# Mutations in a minibinder against a Caulobacter DUF3768 protein

The binder covered a stretch of β-sheet and the surrounding loops on a DUF3768 domain-containing protein from an unclassified Caulobacter. This surface combined exposed hydrophobic side chains with several charged ones. The starting design, a helical protein of 73 residues, met it mainly through its first helix.

Target sequence: MALTRRVAAVAQLNDEHRAYPGPGWVLSAGVEALGAERRAAITLAVKAYDAFGVDADPIGERSFGAFEAAGCRLVWVIEYYDLNYQHGSLNPGDPRVTRRLLKVMLAEEYRPGVRR

Starting binder sequence: DEELDRIKFEIILDKIFDRLEYRVRENRGMSEEEFDKLAKEYLKKLSRFPGYPFDDSELLKSFMEFFKKIKAQ

This is the structural model for those sequences.
Amino acid sequence: MALTRRVAAVAQLNDEHRAYPGPGWVLSAGVEALGAERRAAITLAVKAYDAFGVDADPIGERSFGAFEAAGCRLVWVIEYYDLNYQHGSLNPGDPRVTRRLLKVMLAEEYRPGVRR
Amino acid sequence: DEELDRIKFEIILDKIFDRLEYRVRENRGMSEEEFDKLAKEYLKKLSRFPGYPFDDSELLKSFMEFFKKIKAQ
């Protein structure tokens, strides 16, 4: 099914992005404030995150996770942007038109989208 | 943990809105009927998420309002 192939391609790119902390990762103000030791522990927990499954990740893109580390309740989320970070990507399965940001934040810092 | 489950649900819902937006922008000629079918496919996936009940008709209404906003841009 075409939808299944789109999901698999996106998920593979997300796995690759999560495996390689760097400029494509953004820590929230709350996470930055925890200090270097706790930030490092949180980073390792995101790299090691594997709690995916149809019940936890029903879309199957492996694009987010909720976890506990360093005494904190946390989420990580991958967001897909166009190459200039102006808008959402037109095709998250194509790295030629997509930039990924992995955002790590305290669970209480997550803000739902306003379009609901 | 109810609060964490609620946050996970909100993240999944935001991701669904993003996917719907990508599909509408990919196919600018998409009809309301085509969008309704697509939105229902994603609601079926969402129904597998345990623990946070939601009214499907209210979510479909929100998705349709969002579709109309994108089409107006």

All structures and outcomes here are computational predictions, untested by experiment. Each step mutated the best design so far and was compared with it. Residues belong to the binder unless marked as the target's.

## Step 1: D14R+E26W

D14R+E26W was predicted to impair binding. D14 had hydrogen-bonded to target Y110 and the backbone of target G113, whereas arginine paired with target E79 but lay near the like-charged target R115. Tryptophan gave up the salt bridge from E26 to target R6 and only grazed target N91. Either change could have been responsible.

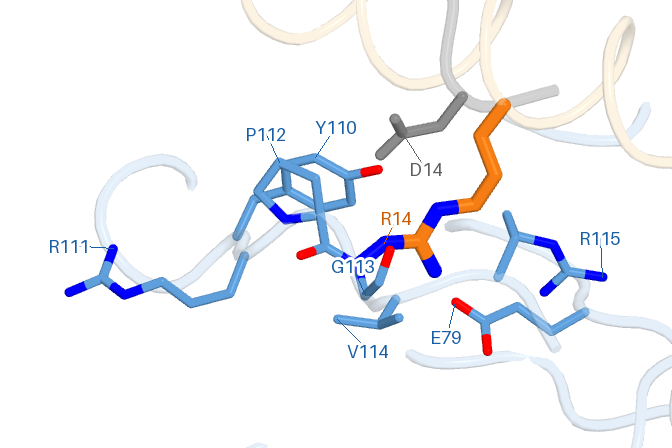
D14R near target E79, Y110, G113 and R115, with the old side chain gray, the new one orange and target residues blue. Each close-up shows one of several predicted models, with close polar atoms joined by dashes; the text follows the consensus of the predictions, so the two can differ.

## Step 2: D18N

D18N was predicted to be tolerated. Neutralizing this first-helix aspartate removed its salt bridge to target R115 and left no lasting contact, so that charge pair appeared dispensable.

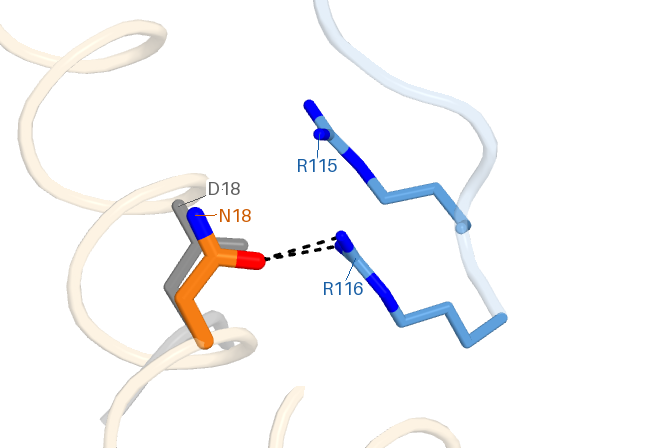
D18N beside target R115 and R116.

## Step 3: I12K+K45L

Together, I12K+K45L were predicted to be damaging. Lysine kept the packing of I12 against target P58 and F64 and added a hydrogen bond to the backbone of target D55. In the second helix, leucine lost the faint contacts of K45, and the binder shifted on the target. Placing a charge against a hydrophobic patch may have been costly, although neither mutation was isolated.

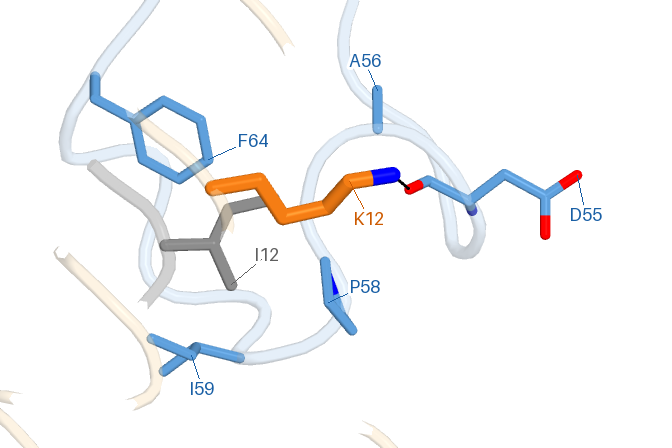
I12K with target D55, P58 and F64.

## Step 4: D14N

The prediction for D14N was essentially unchanged binding. Asparagine kept the hydrogen bond to target Y110 and formed another to target R116, in place of contacts with target P112 and G113. A negative charge seemed unnecessary here.

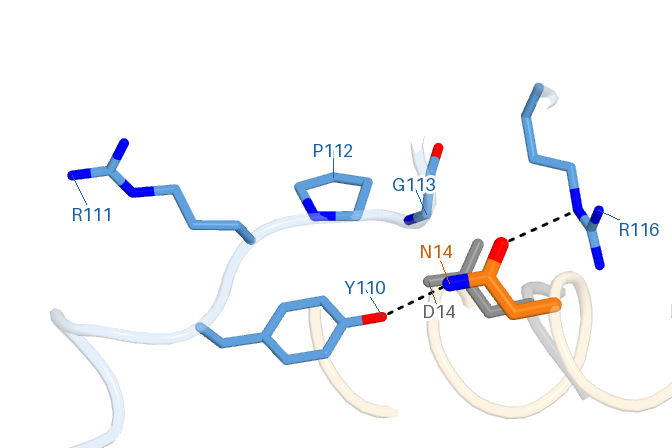
D14N among target Y110, P112, G113 and R116.

## Step 5: F17N+R19E

F17N+R19E was predicted to impair binding. The F17 ring had rested against target R115 and R116, and asparagine kept neither contact. The charge reversal at position 19 turned a salt bridge with target E61 into a likely repulsion, which a new pairing with target R6 may not have offset.

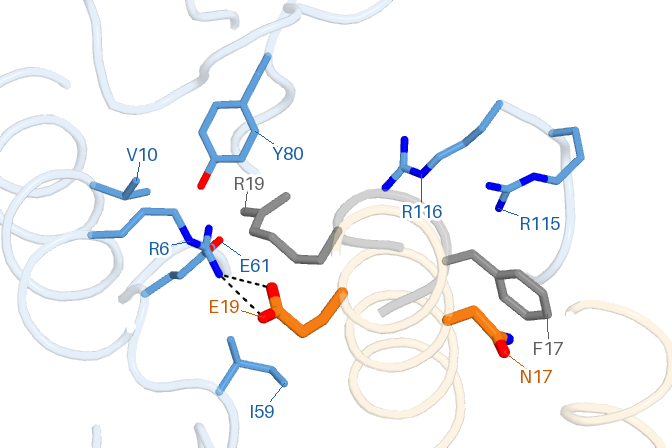
R19E and F17N with target R6, E61, R115 and R116.

## Step 6: R23N

R23N was predicted to be neutral. The arginine, late in the first helix, had only brushed target L3. Asparagine hydrogen-bonded to target R6, but with no evident net gain.

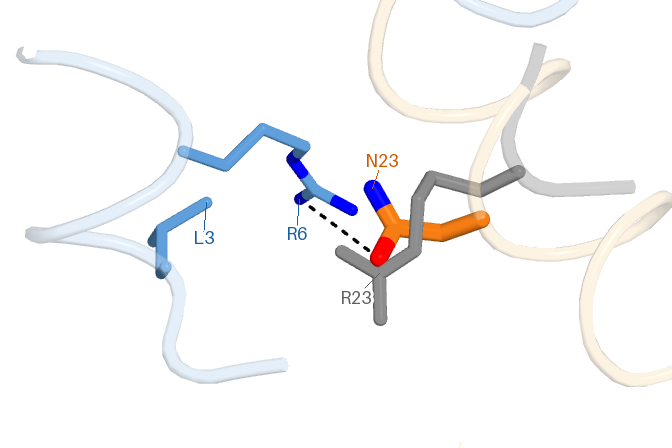
R23N near target L3 and R6.

## Step 7: E10V

Binding was predicted to hold steady with E10V. Valine preserved the packing on target Y110 and added target P112, but could not keep the glutamate's salt bridge to target R116. D18 and E21 paired with that arginine instead, possibly compensating.

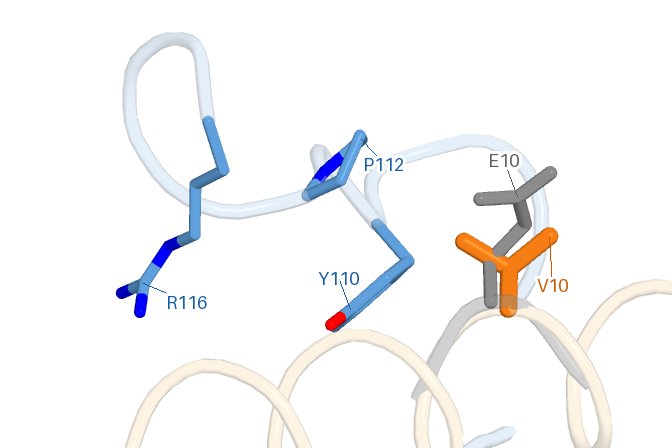
E10V beside target Y110, P112 and R116.

## Step 8: E10A+K15P

E10A+K15P was predicted to be damaging. Alanine touched target P112 but no longer reached target Y110 or R116. Proline removed the hydrogen bond from K15 to the backbone of target I78. Because proline also disrupts helices, it was the likelier cause, though it was not tried alone.

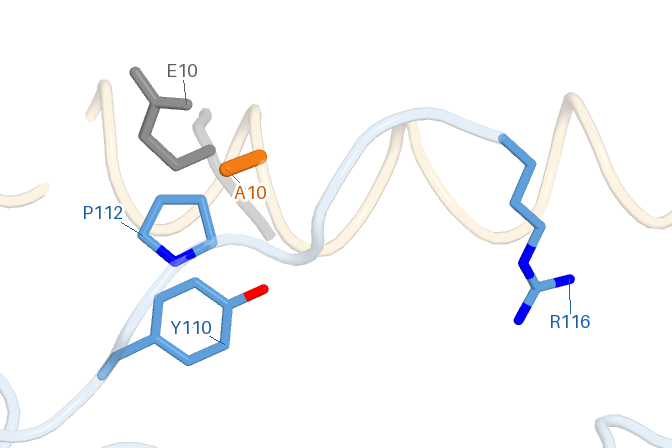
E10A with target Y110, P112 and R116.

## Step 9: L4I+R19N

L4I+R19N was predicted to improve binding. Near the start of the first helix, isoleucine packed against target R73, where leucine had lain on target A66. Asparagine replaced the salt bridge to target E61 with a hydrogen bond, and Y22 gained a hydrogen bond to target R6. The helix may have settled more snugly, but the benefit could not be assigned to either mutation. Both were carried forward.

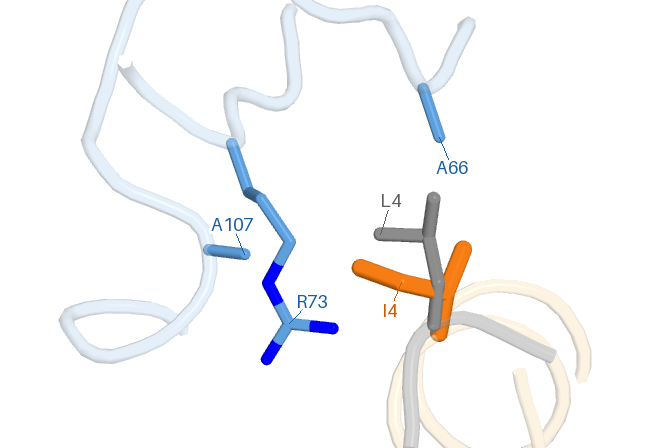
L4I near target A66, R73 and A107.

## Step 10: E3D+F66I

The pair E3D+F66I was predicted to impair binding. E3 had formed a salt bridge with target R73, which the shorter aspartate scarcely reached. F66, in the third helix, lost a marginal contact with target R115 on becoming isoleucine. The cost could have come from the lost salt bridge or from altered packing within the binder.

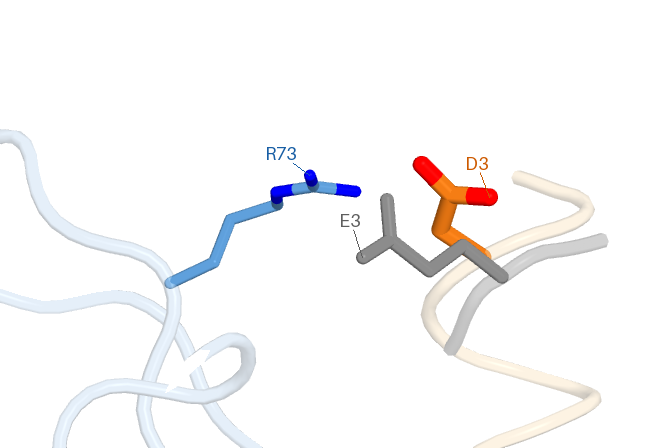
E3D beside target R73.

## Step 11: I4V+E21Y

I4V+E21Y was predicted to be damaging. Valine, one carbon smaller than isoleucine, only skimmed target A66 and R73. Tyrosine packed against target R115 but gave up the salt bridge that E21 had made there. Looser packing and the lost charge pair were both possible causes.

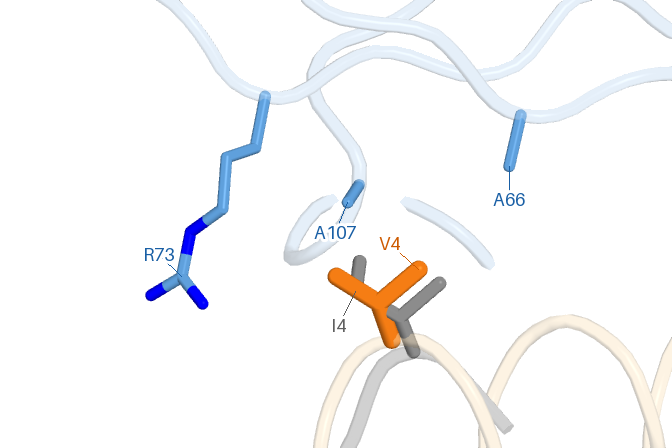
I4V with target A66, R73 and A107.

## Step 12: F17Y

F17Y was predicted to be tolerated. The ring stayed against target R116 and also met target R115, while E21 lost its salt bridge to the latter. Either aromatic side chain seemed to suit these arginines.

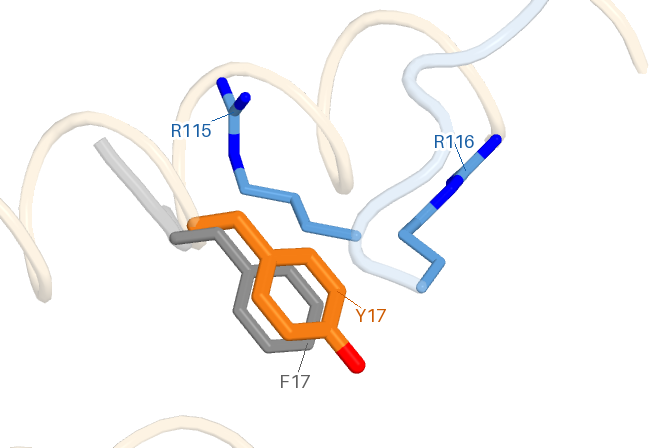
F17Y beside target R115 and R116.

## Step 13: I7W+E21Y

I7W+E21Y was predicted to impair binding severely. I7 had fitted against target A107 and Y110. Tryptophan kept the former but left the latter for target A66 and R73, and the binder moved. Y21 again forfeited the salt bridge to target R115. The bulky indole plausibly displaced the helix, although its effect was not separated from that of E21Y.

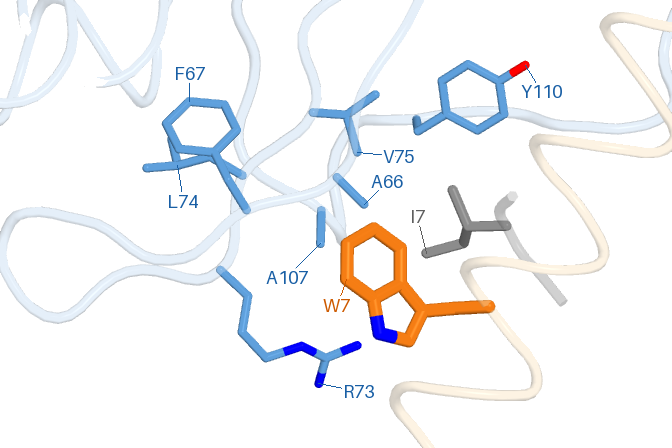
I7W among target A66, R73, A107 and Y110.

## Step 14: K45E

On its own, K45E was predicted to be damaging. The lysine had packed on target P58 from the second helix, whereas glutamate contacted target M1 instead. The loop carrying target P58 is acidic, so it may have disfavored a negative charge nearby.

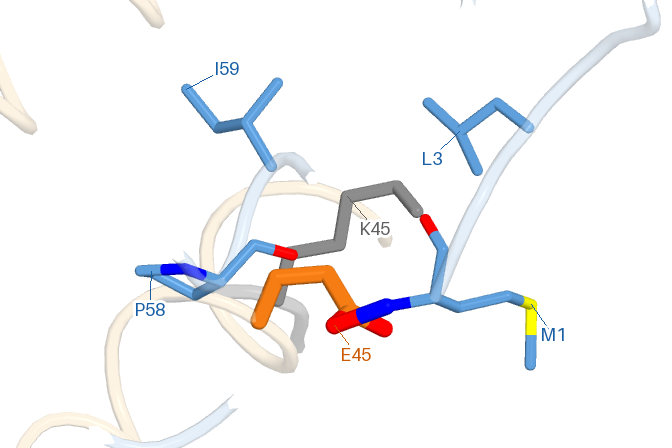
K45E with target M1, L3, P58 and I59.

## Step 15: I12T

I12T was predicted to be advantageous. Isoleucine had touched target P58, I59 and F64, and the smaller threonine kept only target I59. Elsewhere, I4 gained packing on target A66, I7 on target V75 and F49 on target P58, while D14 lost its hydrogen bonds to target Y110 and G113. Less bulk may have let neighboring residues seat better. The mutation was carried forward.

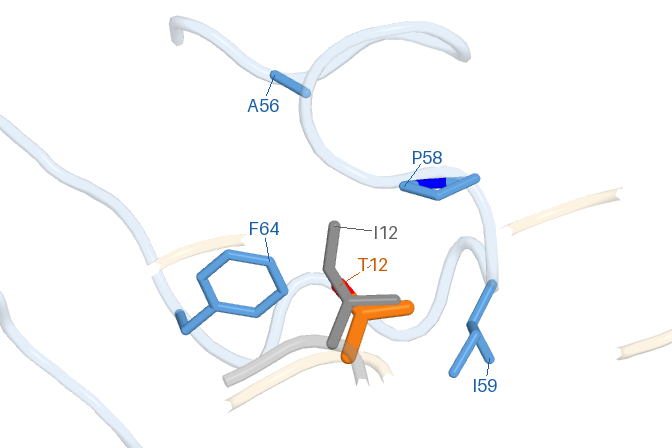
I12T near target P58, I59 and F64.

## Step 16: I4F

I4F was predicted to impair binding. The ring kept the contacts with target A66 and R73 and extended to target F67 and A107. However, E3 lost its salt bridge to target R73, I7 left target V75 and K8 left target F64. The larger side chain apparently gained its contacts at its neighbors' expense.

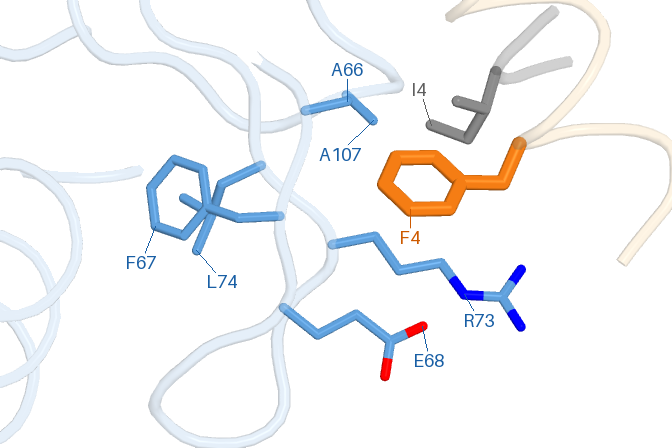
I4F among target A66, F67, R73 and A107.

## Step 17: I4F+Y22F

The combination I4F+Y22F was predicted to be damaging. F4 made the same contacts as before, with the same neighboring losses. Without its hydroxyl, the ring at position 22 kept target P92 but exchanged target L90 for target R6. I4F had been unfavorable alone and could account for the result.

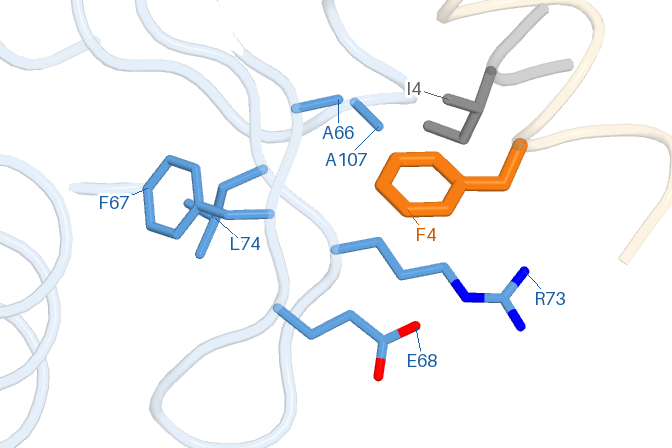
I4F with target A66, F67, R73 and A107.

## Step 18: T12F

For T12F, the prediction was a large impairment of binding. Phenylalanine reached target P58 and F64 as well as I59, and D14 recovered its hydrogen bonds. Yet I4 lost target A66, I7 lost target V75 and K8 lost target F64. With threonine ahead of isoleucine and phenylalanine far behind threonine, this site seemed to have little room for bulk.

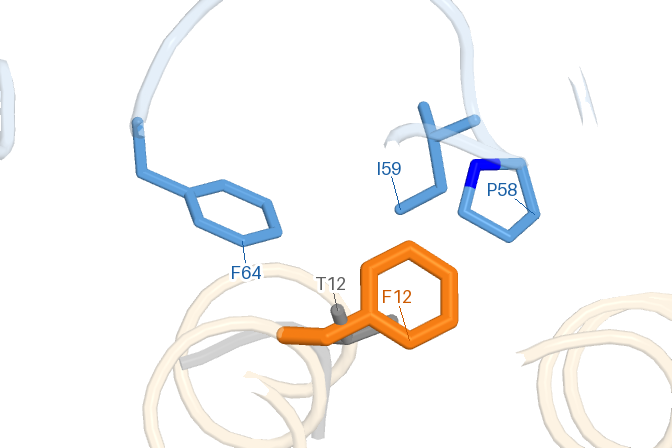
T12F against target P58, I59 and F64.

## Step 19: Y22F+E65D

Y22F+E65D was predicted to be tolerated. The ring at position 22 moved from target L90 and P92 to target R6 and N91. Position 65, in the third helix, made no persistent target contact with either acid. The tyrosine hydroxyl therefore appeared nonessential.

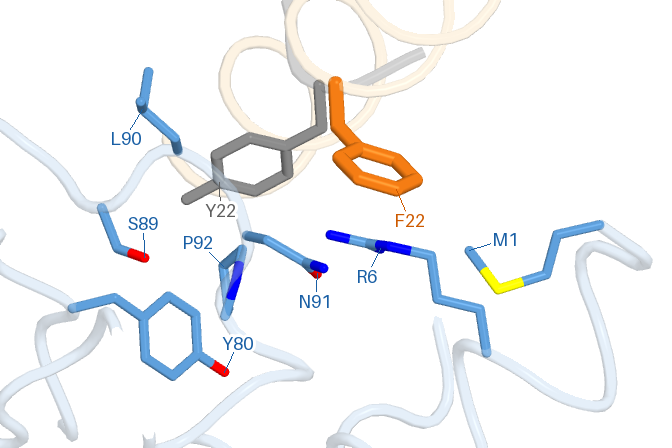
Y22F near target R6, L90, N91 and P92.

## The design with L4I+I12T+R19N

The best design overall came from step 15 and carried L4I+I12T+R19N. It was predicted to bind far better than the starting design, and its interface was modelled with confidence.

Final binder sequence: DEEIDRIKFEITLDKIFDNLEYRVRENRGMSEEEFDKLAKEYLKKLSRFPGYPFDDSELLKSFMEFFKKIKAQ

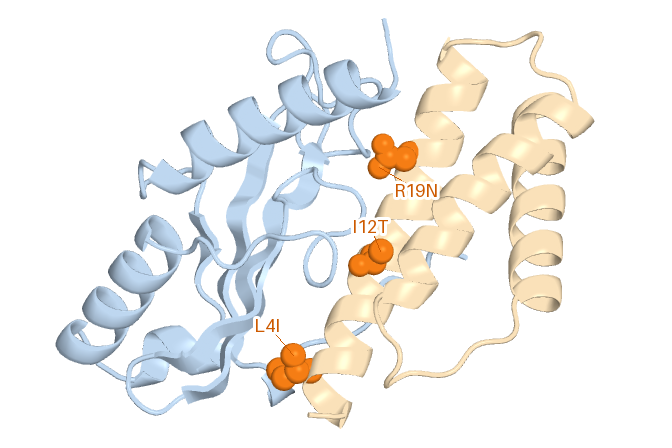
The final complex, with the target pale blue, the binder pale orange and the side chains that differ from the start as orange spheres.

## What the predictions favored on this target

The predictions favored moderately sized hydrophobic side chains along the first helix: I4 against target A66 and R73, I7 against target V75, A107 and Y110, I11 against target F64 and Y110, and I16 against target I59. Positions 11 and 16 were never varied, so their roles rest on contacts alone. Position 12 did best with a small threonine beside target I59. Either phenylalanine or tyrosine served at position 17, by the target's terminal arginines, and at position 22, by the loop containing target L90 and P92.

Around this core, the favored design paired D1 and E3 with target R73, E26 with target R6 and R48 with target D55. It also placed hydrogen bonds from N19 to target E61, from K15 to the backbone of target I78 and from K45 to the backbone of target P58. The acidic charges at positions 10, 14 and 18 could each be removed from the starting design at little predicted cost.

The clearest changes to avoid were phenylalanine at position 4 or 12 and glutamate at position 45. Tryptophan at position 7, proline at position 15, glutamate at position 19 and tyrosine at position 21 were also suspect, but appeared only alongside other mutations. Overall, the predictions favored side chains that fitted the available space over larger ones that touched more of the target.